The target is a RelE-family toxin from a Bifidobacterium toxin-antitoxin system. Its site is a largely helical surface running from Glu19 to Phe44, with Leu6 and Phe8 on a neighboring strand. It mixes hydrophobic residues such as Leu35 and Phe38 with charged ones such as Arg36 and Glu42.

Target sequence: MKRFSLNFYSSEDGLKPIEIFLDNISDRKLLAKILRDFSLLEDFGNKLRSSHSKYLRGGIFELRSKQSTNIVRCFYFFQHDNQIILTHGIVKKQNAVPAEEIVKAMNYKTDWEKRNR

The binder is a 124-residue nanobody, numbered sequentially along its chain.

Starting sequence: QVQLQESGGGLVQTGGSLRLSCKASGRTSNIFGMAWSRQAPGKQREFVASIYLSFDITYYSGSVKGRFTVSRDNAKETVYLQMNDLKPEDSAVYYCAAKEISPDPDDDDDIVYWGRGTQVTVSS

Modelled complex:
């Protein structure tokens, strides 16, 4: 039972950074974990436990997926009509998210909102 | 709680095609992904292909990539495996699997349901 509609950010040209990121995941188990966690995000949205999700800043949240020693962070934001928009993902073992990745997600959010009211 | 029924197996000549179906029934609302595996006599069961239901994202083993396509219908209760350019090495019992999210989101041990299998035999 999905409380939210999960969508991928796309640029004006139709490029989807999160889709490109997922296409580059060669580890089958890691990909499965990421996509399982997308399904959790659809079910729980803003009620997803802090072990899986963290608010960063500028309306950007991170979804954390761990498989073995790999940690993937996918960034997302909420939009009207119970929509969640995934922007992109990174592979990162450290707790701190690089500031440039947060800025990138915020730029995607601004671009999306300008084009998708 | 989830039952899987494979169909579409049979005998086909080398270079031929088959389409397998897997219908899921029961309590399917927490299924997030479905997969195909196969087992030839005397060998271990091996992964073939998977599809994740939120975005129909697919993943293929190297041995079938480019020849097999996994897909599903709009009702999201049936998954297909289109097998093209079949080789004798593809002969096996093909099993459908479904992955259910654990009720506890922090539990990484998801439940896997298996079908009974359907035989595919590729003749020379």
């Amino acid at each position: 039972m999905k409380r939210f509609s999960l969508n991928f950010y796309s640029s004006e040209d139709g490029l989807k950074p999160i889709e490109i990121f997922l296409d580059n995941i060669s580890d089958r188990k890691l990909l499965a974990k990421i996509l399982r966690d997308f399904s959790l995000l659809e079910d729980f949205g803003n009620k997803l436990r802090s072990s899986h999700s963290k608010y960063l800043r500028g309306g950007i949240f991170e979804l954390r997926s761990k498989q073995s020693t790999n940690i993937v962070r996918c960034f997302y934001f909420f939009q009207h009509d119970n929509q969640i928009i995934l922007t992109h993902g990174i592979v990162k073992k450290q707790n701190a998210v690089p500031a440039e990745e947060i800025v990138k997600a915020m730029n995607y959010k601004t671009d999306w909102e300008k084009r998708n009211r | 709680q989830v039952q899987l029924q494979e169909s579409g197996g049979g005998l086909v000549q080398t270079g031929g095609s088959l389409r397998l179906s897997c219908k899921a029934s029961g309590r399917t609302s927490n299924i997030f992904g479905m997969a195909w595996s196969r087992q030839a006599p005397g060998k271990q069961r091996e992964f073939v292909a998977s599809i994740y239901l939120s975005f129909d994202i697919t993943y293929y083993s190297g041995s079938v990539k480019g020849r097999f396509t996994v897909s599903r219908d709009n009702a999201k209760e049936t998954v297909y495996l289109q097998m093209n350019d079949l080789k004798p090495e593809d002969s096996a019992v093909y099993y459908c699997a479904a992955k259910e999210i654990s009720p506890d989101p922090d539990d990484d041990d998801d439940i896997v349901y298996w079908g009974r299998g359907t035989q595919v035999t590729v003749s020379s």

Nothing here has been made or tested, so all structures and outcomes are predictions. Each step alters the template, the best design so far, and is compared with it.

## Step 1: Y52N

Scoring Y52N suggests much poorer binding. The binder's Tyr52, in CDR2, rests against the target's Ala32 and Leu35. Asparagine is smaller and more polar, and probably cannot cover that hydrophobic patch. The variant yields no reliable model of the complex, so tyrosine stays.

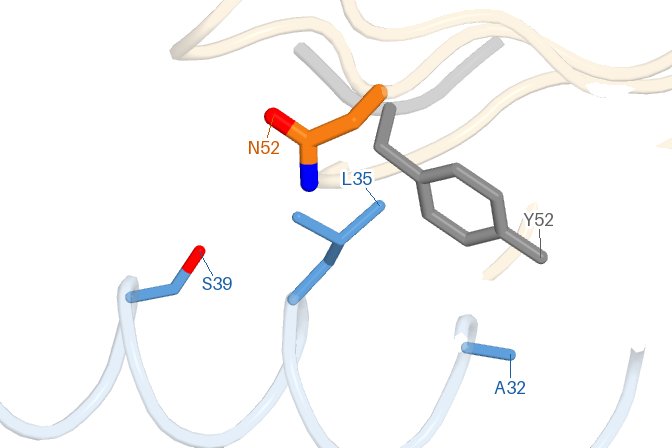
Y52N near Ala32, Leu35 and Ser39, with the old side chain gray, the new one orange and target residues blue. Here and below, any dashes link polar atoms that lie close in one sampled model; the text goes by what most predictions agree on, which may be fewer bonds.

## Step 2: S54E and I57M

Once S54E and I57M are in CDR2, predicted affinity is far lower. In the template, Ser54 hydrogen-bonds to the target's Glu42, and Ile57 touches its Leu35. A glutamate beside Glu42 could cause repulsion, but the variant's placement is too uncertain to tell which substitution matters. Both are dropped.

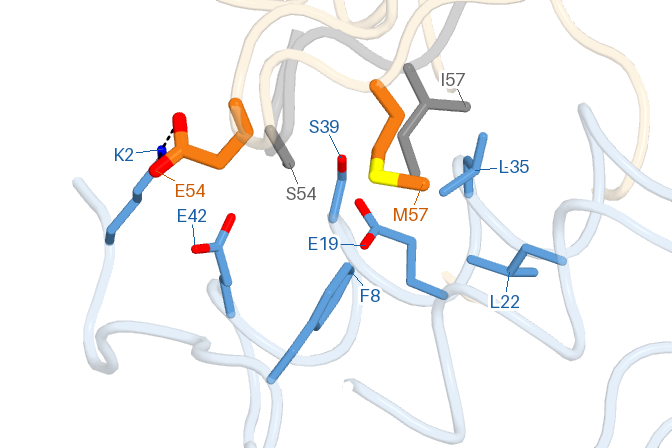
S54E and I57M, with target residues including Leu22, Leu35 and Glu42.

## Step 3: S54R and F55Y

After S54R and F55Y, the modelled interface is plausibly more stable. Where serine reached only the target's Glu42, Arg54 forms salt bridges with Glu42 and Asp43 and hydrogen-bonds to the Ser39 backbone. Tyr55 keeps phenylalanine's contacts with the target's Leu6, Phe8 and Phe38, adding hydrogen bonds to Glu42 and the backbone of Phe38 and Ser39.

A positive charge and a hydroxyl both suit this acidic edge, though their contributions cannot be separated. This becomes the template.

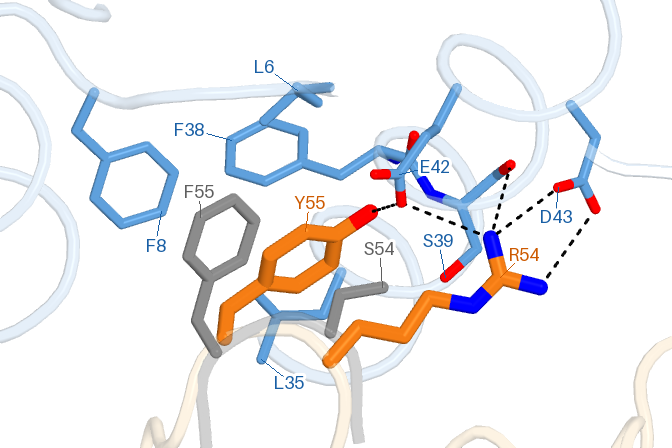
S54R and F55Y, with the target's Phe8, Phe38, Ser39, Glu42 and Asp43.

## Step 4: S102R

Seemingly, the S102R variant's predicted affinity is about the same as the template's. The binder's Ser102, in CDR3, only grazes the target's Arg36, and arginine finds no lasting partner. Serine stays for now.

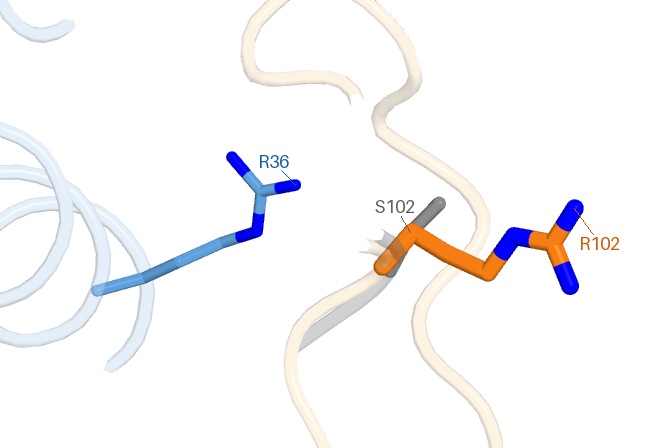
S102R beside the target's Arg36.

## Step 5: Y59W, S102G and D106N

Scoring Y59W, S102G and D106N together suggests poorer binding. In CDR2, Trp59 keeps tyrosine's hydrogen bond to the target's Ser26 backbone and its contacts with Arg28 and Leu31. Gly102 has little to lose. The clearest change is in CDR3, where neutral Asn106 gives up aspartate's salt bridge to the target's Arg49 and hydrogen bond to His52. That may explain the decline, and none of the three is kept.

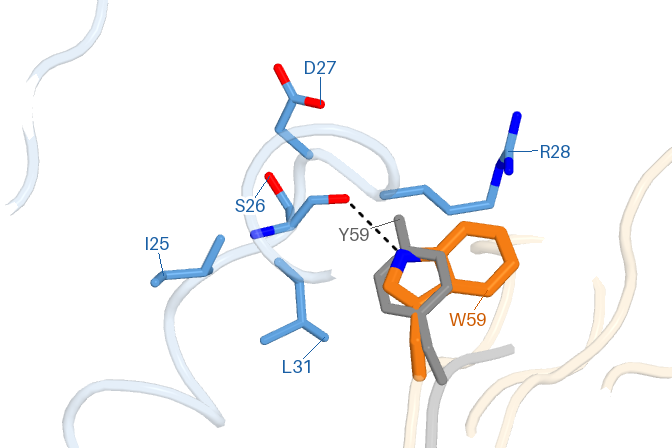
Y59W, with the target's Ser26, Arg28 and Leu31.

## Step 6: Y59G and D107E

With Y59G and D107E in the sequence, expected affinity is much lower. The binder's Glu107 preserves aspartate's backbone hydrogen bond to the target's Arg36. Gly59, however, loses tyrosine's hold on the target's Ser26, Arg28 and Leu31, making the missing ring the likelier cause. The template stands.

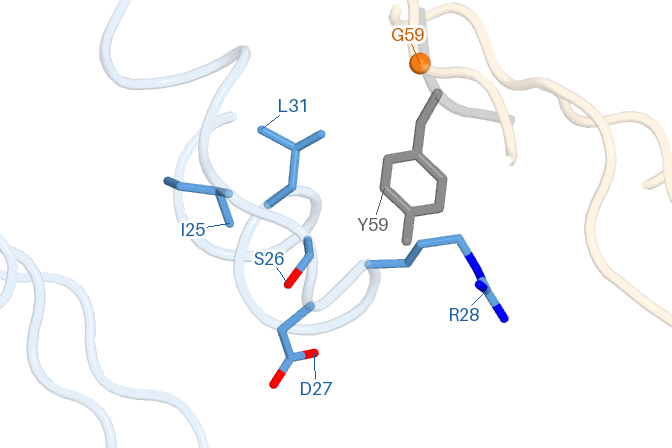
Y59G, with the target's Ser26, Arg28 and Leu31.

## Step 7: I57V

The interface after I57V is predicted to be about as stable as before. The shorter valine still touches the target's Leu31 and Leu35 but no longer reaches Leu22. That contact appears dispensable here, but nothing is gained, and Ile57 remains.

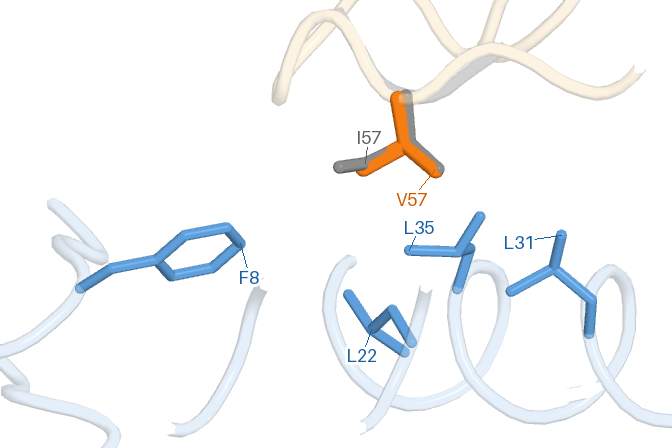
I57V among the target's Phe8, Leu22, Leu31 and Leu35.

## Step 8: R54S, Y55F and D110N

The variant with R54S, Y55F and D110N seems to have lower computed affinity than the template. The first two undo step 3, removing the salt bridges to the target's Glu42 and Asp43 along with tyrosine's hydrogen bonds. In CDR3, Asn110 trades aspartate's salt bridge with the target's Arg36 for a hydrogen bond. The reversal alone could account for the result, and all three are set aside.

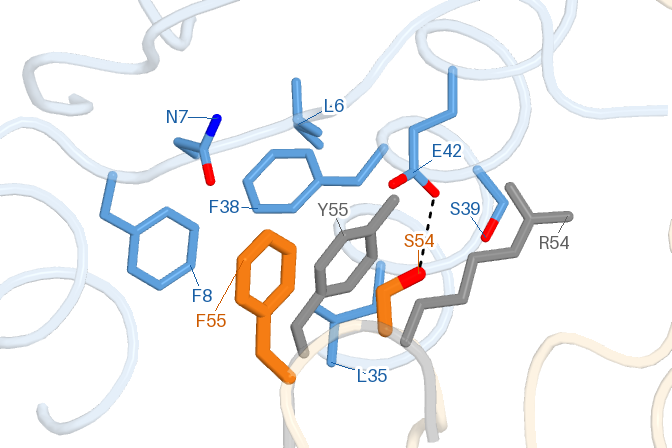
R54S and Y55F, with the target's Leu6, Phe8, Phe38, Ser39 and Glu42.

## Step 9: D110F

Scoring D110F suggests better binding. The binder gives up Asp110's salt bridge with the target's Arg36, and the new ring lies against Ala32 and Lys33. Alanine's methyl group and lysine's hydrocarbon stem offer a nonpolar surface, and covering it seems to be worth more than the charge pair. The binder's Phe32 and Tyr55 also gain contact with the target's Leu35. Phe110 joins the template.

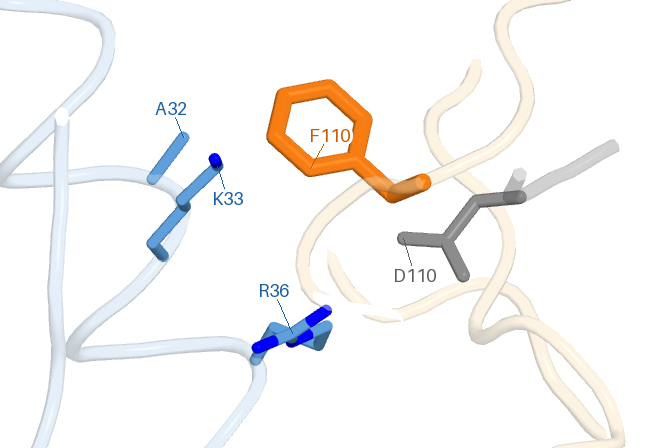
D110F, with the target's Ala32, Lys33 and Arg36.

## Step 10: I57L, Y59F and S102R

Once I57L, Y59F and S102R are added, predicted affinity is higher. Binder position 57 moves from the target's Leu22 and Leu35 to Phe8 and Glu19. Phe59 loses the Ser26 hydrogen bond and the Arg28 contact, but keeps Leu31 and picks up Leu22.

Arg102 still has no steady partner and made little difference in step 4, so the gain probably comes from repacking in CDR2. All three are carried forward.

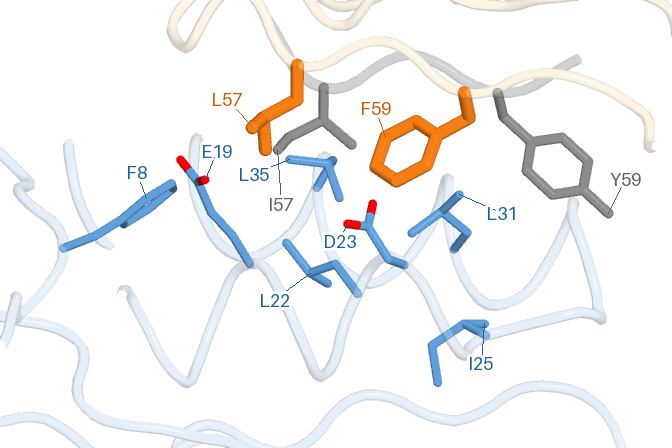
I57L and Y59F, with the target's Phe8, Glu19, Leu22 and Leu31.

## Step 11: Y52L, Y55V and K99R

The modelled interface after Y52L, Y55V and K99R is plausibly far less stable, with no dependable placement for the binder. In the template, Tyr52 covers the target's Ala32 and Leu35, Tyr55 sits among Leu6, Phe8, Leu35 and Phe38, and CDR3's Lys99 only brushes Ala32. Leucine and valine may be too small to replace the rings. The variant is discarded.

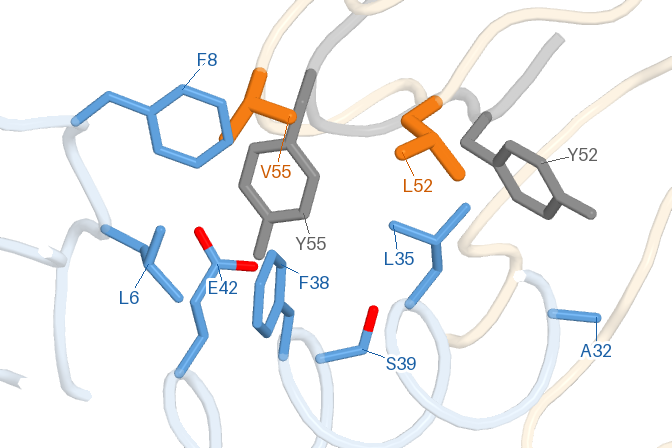
Y52L and Y55V, with the target's Leu6, Phe8, Ala32, Leu35 and Phe38.

## Step 12: Y55F and F59Y

Seemingly, Y55F with F59Y leaves predicted affinity about where it was. Phe55 loses the hydrogen bond to the target's Glu42 and the Leu35 contact but stays against Leu6, Phe8 and Phe38. Tyr59 touches the target's Leu22 and Leu31, just as phenylalanine did. The rings appear to matter more than the hydroxyls, and the template is unchanged.

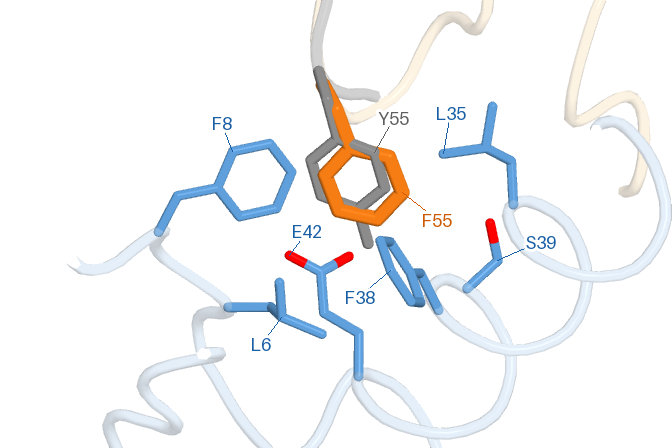
Y55F, with the target's Leu6, Phe8, Phe38 and Glu42.

## Step 13: D108G

Scoring D108G suggests essentially unchanged binding. This CDR3 position loses its salt bridge to the target's Arg36 but keeps a backbone hydrogen bond to Lys33, which needs no side chain. The salt bridge apparently adds little, though Asp108 stays.

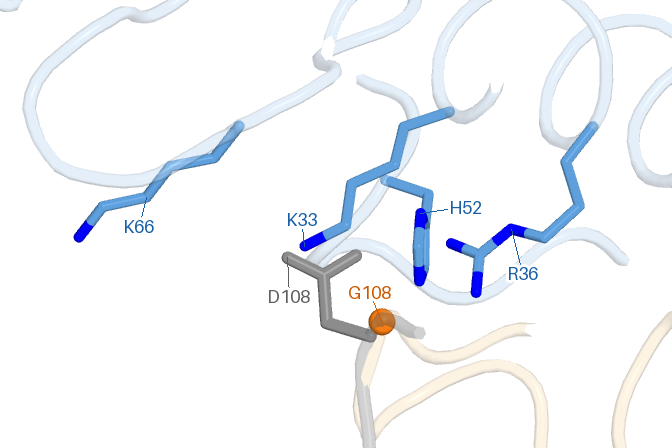
D108G, with the target's Lys33 and Arg36.

## Step 14: Y55G, F59V and P103L

With Y55G, F59V and P103L in place, expected affinity is far lower, and the binder shifts on the target. Gly55 loses tyrosine's contacts around the target's Phe8 and Phe38, Val59 only skims Leu31, and CDR3's Leu103 loses proline's contact with Phe44. The binder's Arg54 also lets go of the target's Ser39 and Asp43. The missing aromatic rings are a likely cause, though no substitution is isolated. None is kept.

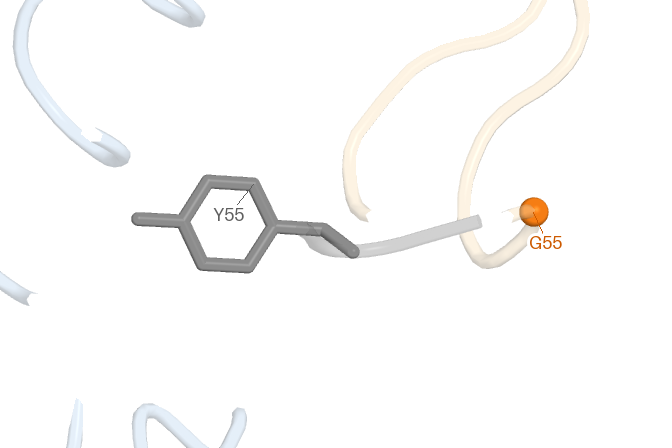
Y55G, with the template laid onto the variant's pose and no target residue near enough to draw.

## Step 15: Y55F and F110R

After Y55F and F110R, the interface is predicted to be much less stable. Phe55 again keeps the target's Leu6, Phe8 and Phe38 while losing Glu42. Arg110 loses phenylalanine's contacts with the target's Lys29, Ala32 and Lys33, and brings a positive charge to an already basic stretch. Since Y55F was tolerated in step 12, albeit alongside F59Y, F110R is the stronger suspect. The template holds.

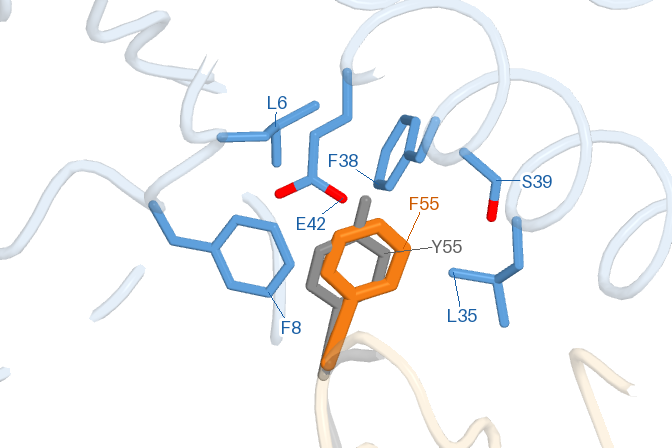
Y55F, with the target's Leu6, Phe8, Phe38, Ser39 and Glu42.

## Step 16: K99F, I101Q and D108F

The variant with K99F, I101Q and D108F, all in CDR3, appears to have lower computed affinity. Phe99 packs against the target's Ala32, which lysine hardly reached. Gln101 keeps isoleucine's contact with the target's Arg36 but loses Leu40. Phe108 trades the Arg36 salt bridge for contact with the target's Lys66.

That bridge was expendable in step 13, so a polar residue at 101 or the added bulk may be responsible, but the contacts do not settle it. These substitutions are dropped.

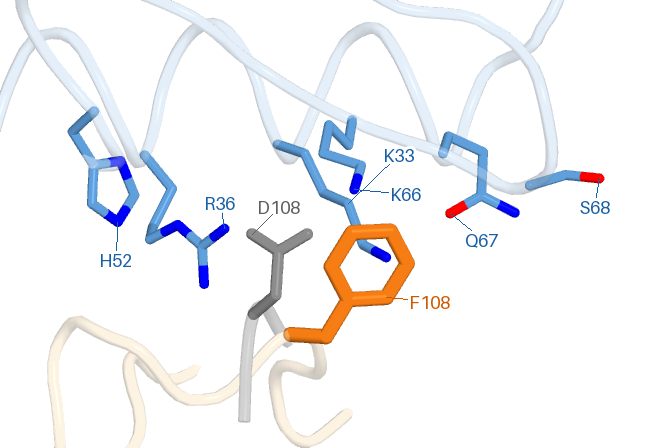
D108F, with target residues including Lys33, Arg36 and Lys66.

## What the target wants

The best design comes from step 10 and carries S54R, F55Y, I57L, Y59F, S102R and D110F. Its interface is modelled with confidence, and it is predicted to bind far better than the starting nanobody.

Final sequence: QVQLQESGGGLVQTGGSLRLSCKASGRTSNIFGMAWSRQAPGKQREFVASIYLRYDLTFYSGSVKGRFTVSRDNAKETVYLQMNDLKPEDSAVYYCAAKEIRPDPDDDDFIVYWGRGTQVTVSS

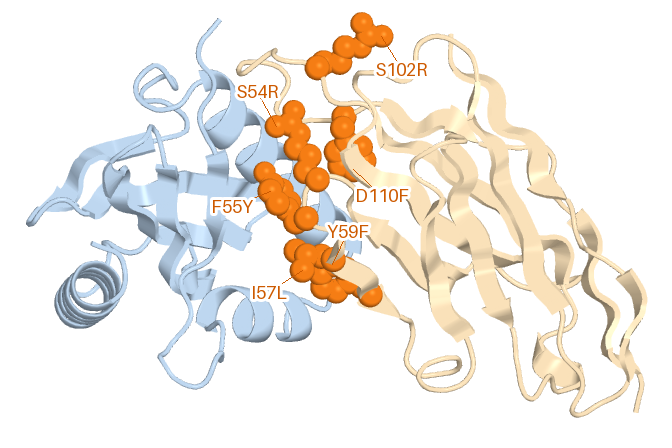
The final complex, with the target pale blue, the binder pale orange and side chains that differ from the start as orange spheres.

The predictions favor aromatic rings along the target's hydrophobic face. The binder's Tyr52 covers Ala32 and Leu35, Tyr55 meets Leu6, Phe8 and Phe38, Phe59 meets Leu22 and Leu31, and Phe110 lies over Lys29, Ala32 and Lys33. Tyrosine and phenylalanine both seem to serve at 55 and 59. The favored design also has arginine at 54, facing the target's Glu42 and Asp43, and aliphatic side chains at 57 and 101.

There appears to be more freedom at binder position 102, and the salt bridges from 108 and 110 to the target's Arg36 seem individually expendable. The predictions argue against shrinking the rings at 52, 55 and 59 and, more tentatively, against an acid at 54 or a positive charge at 110.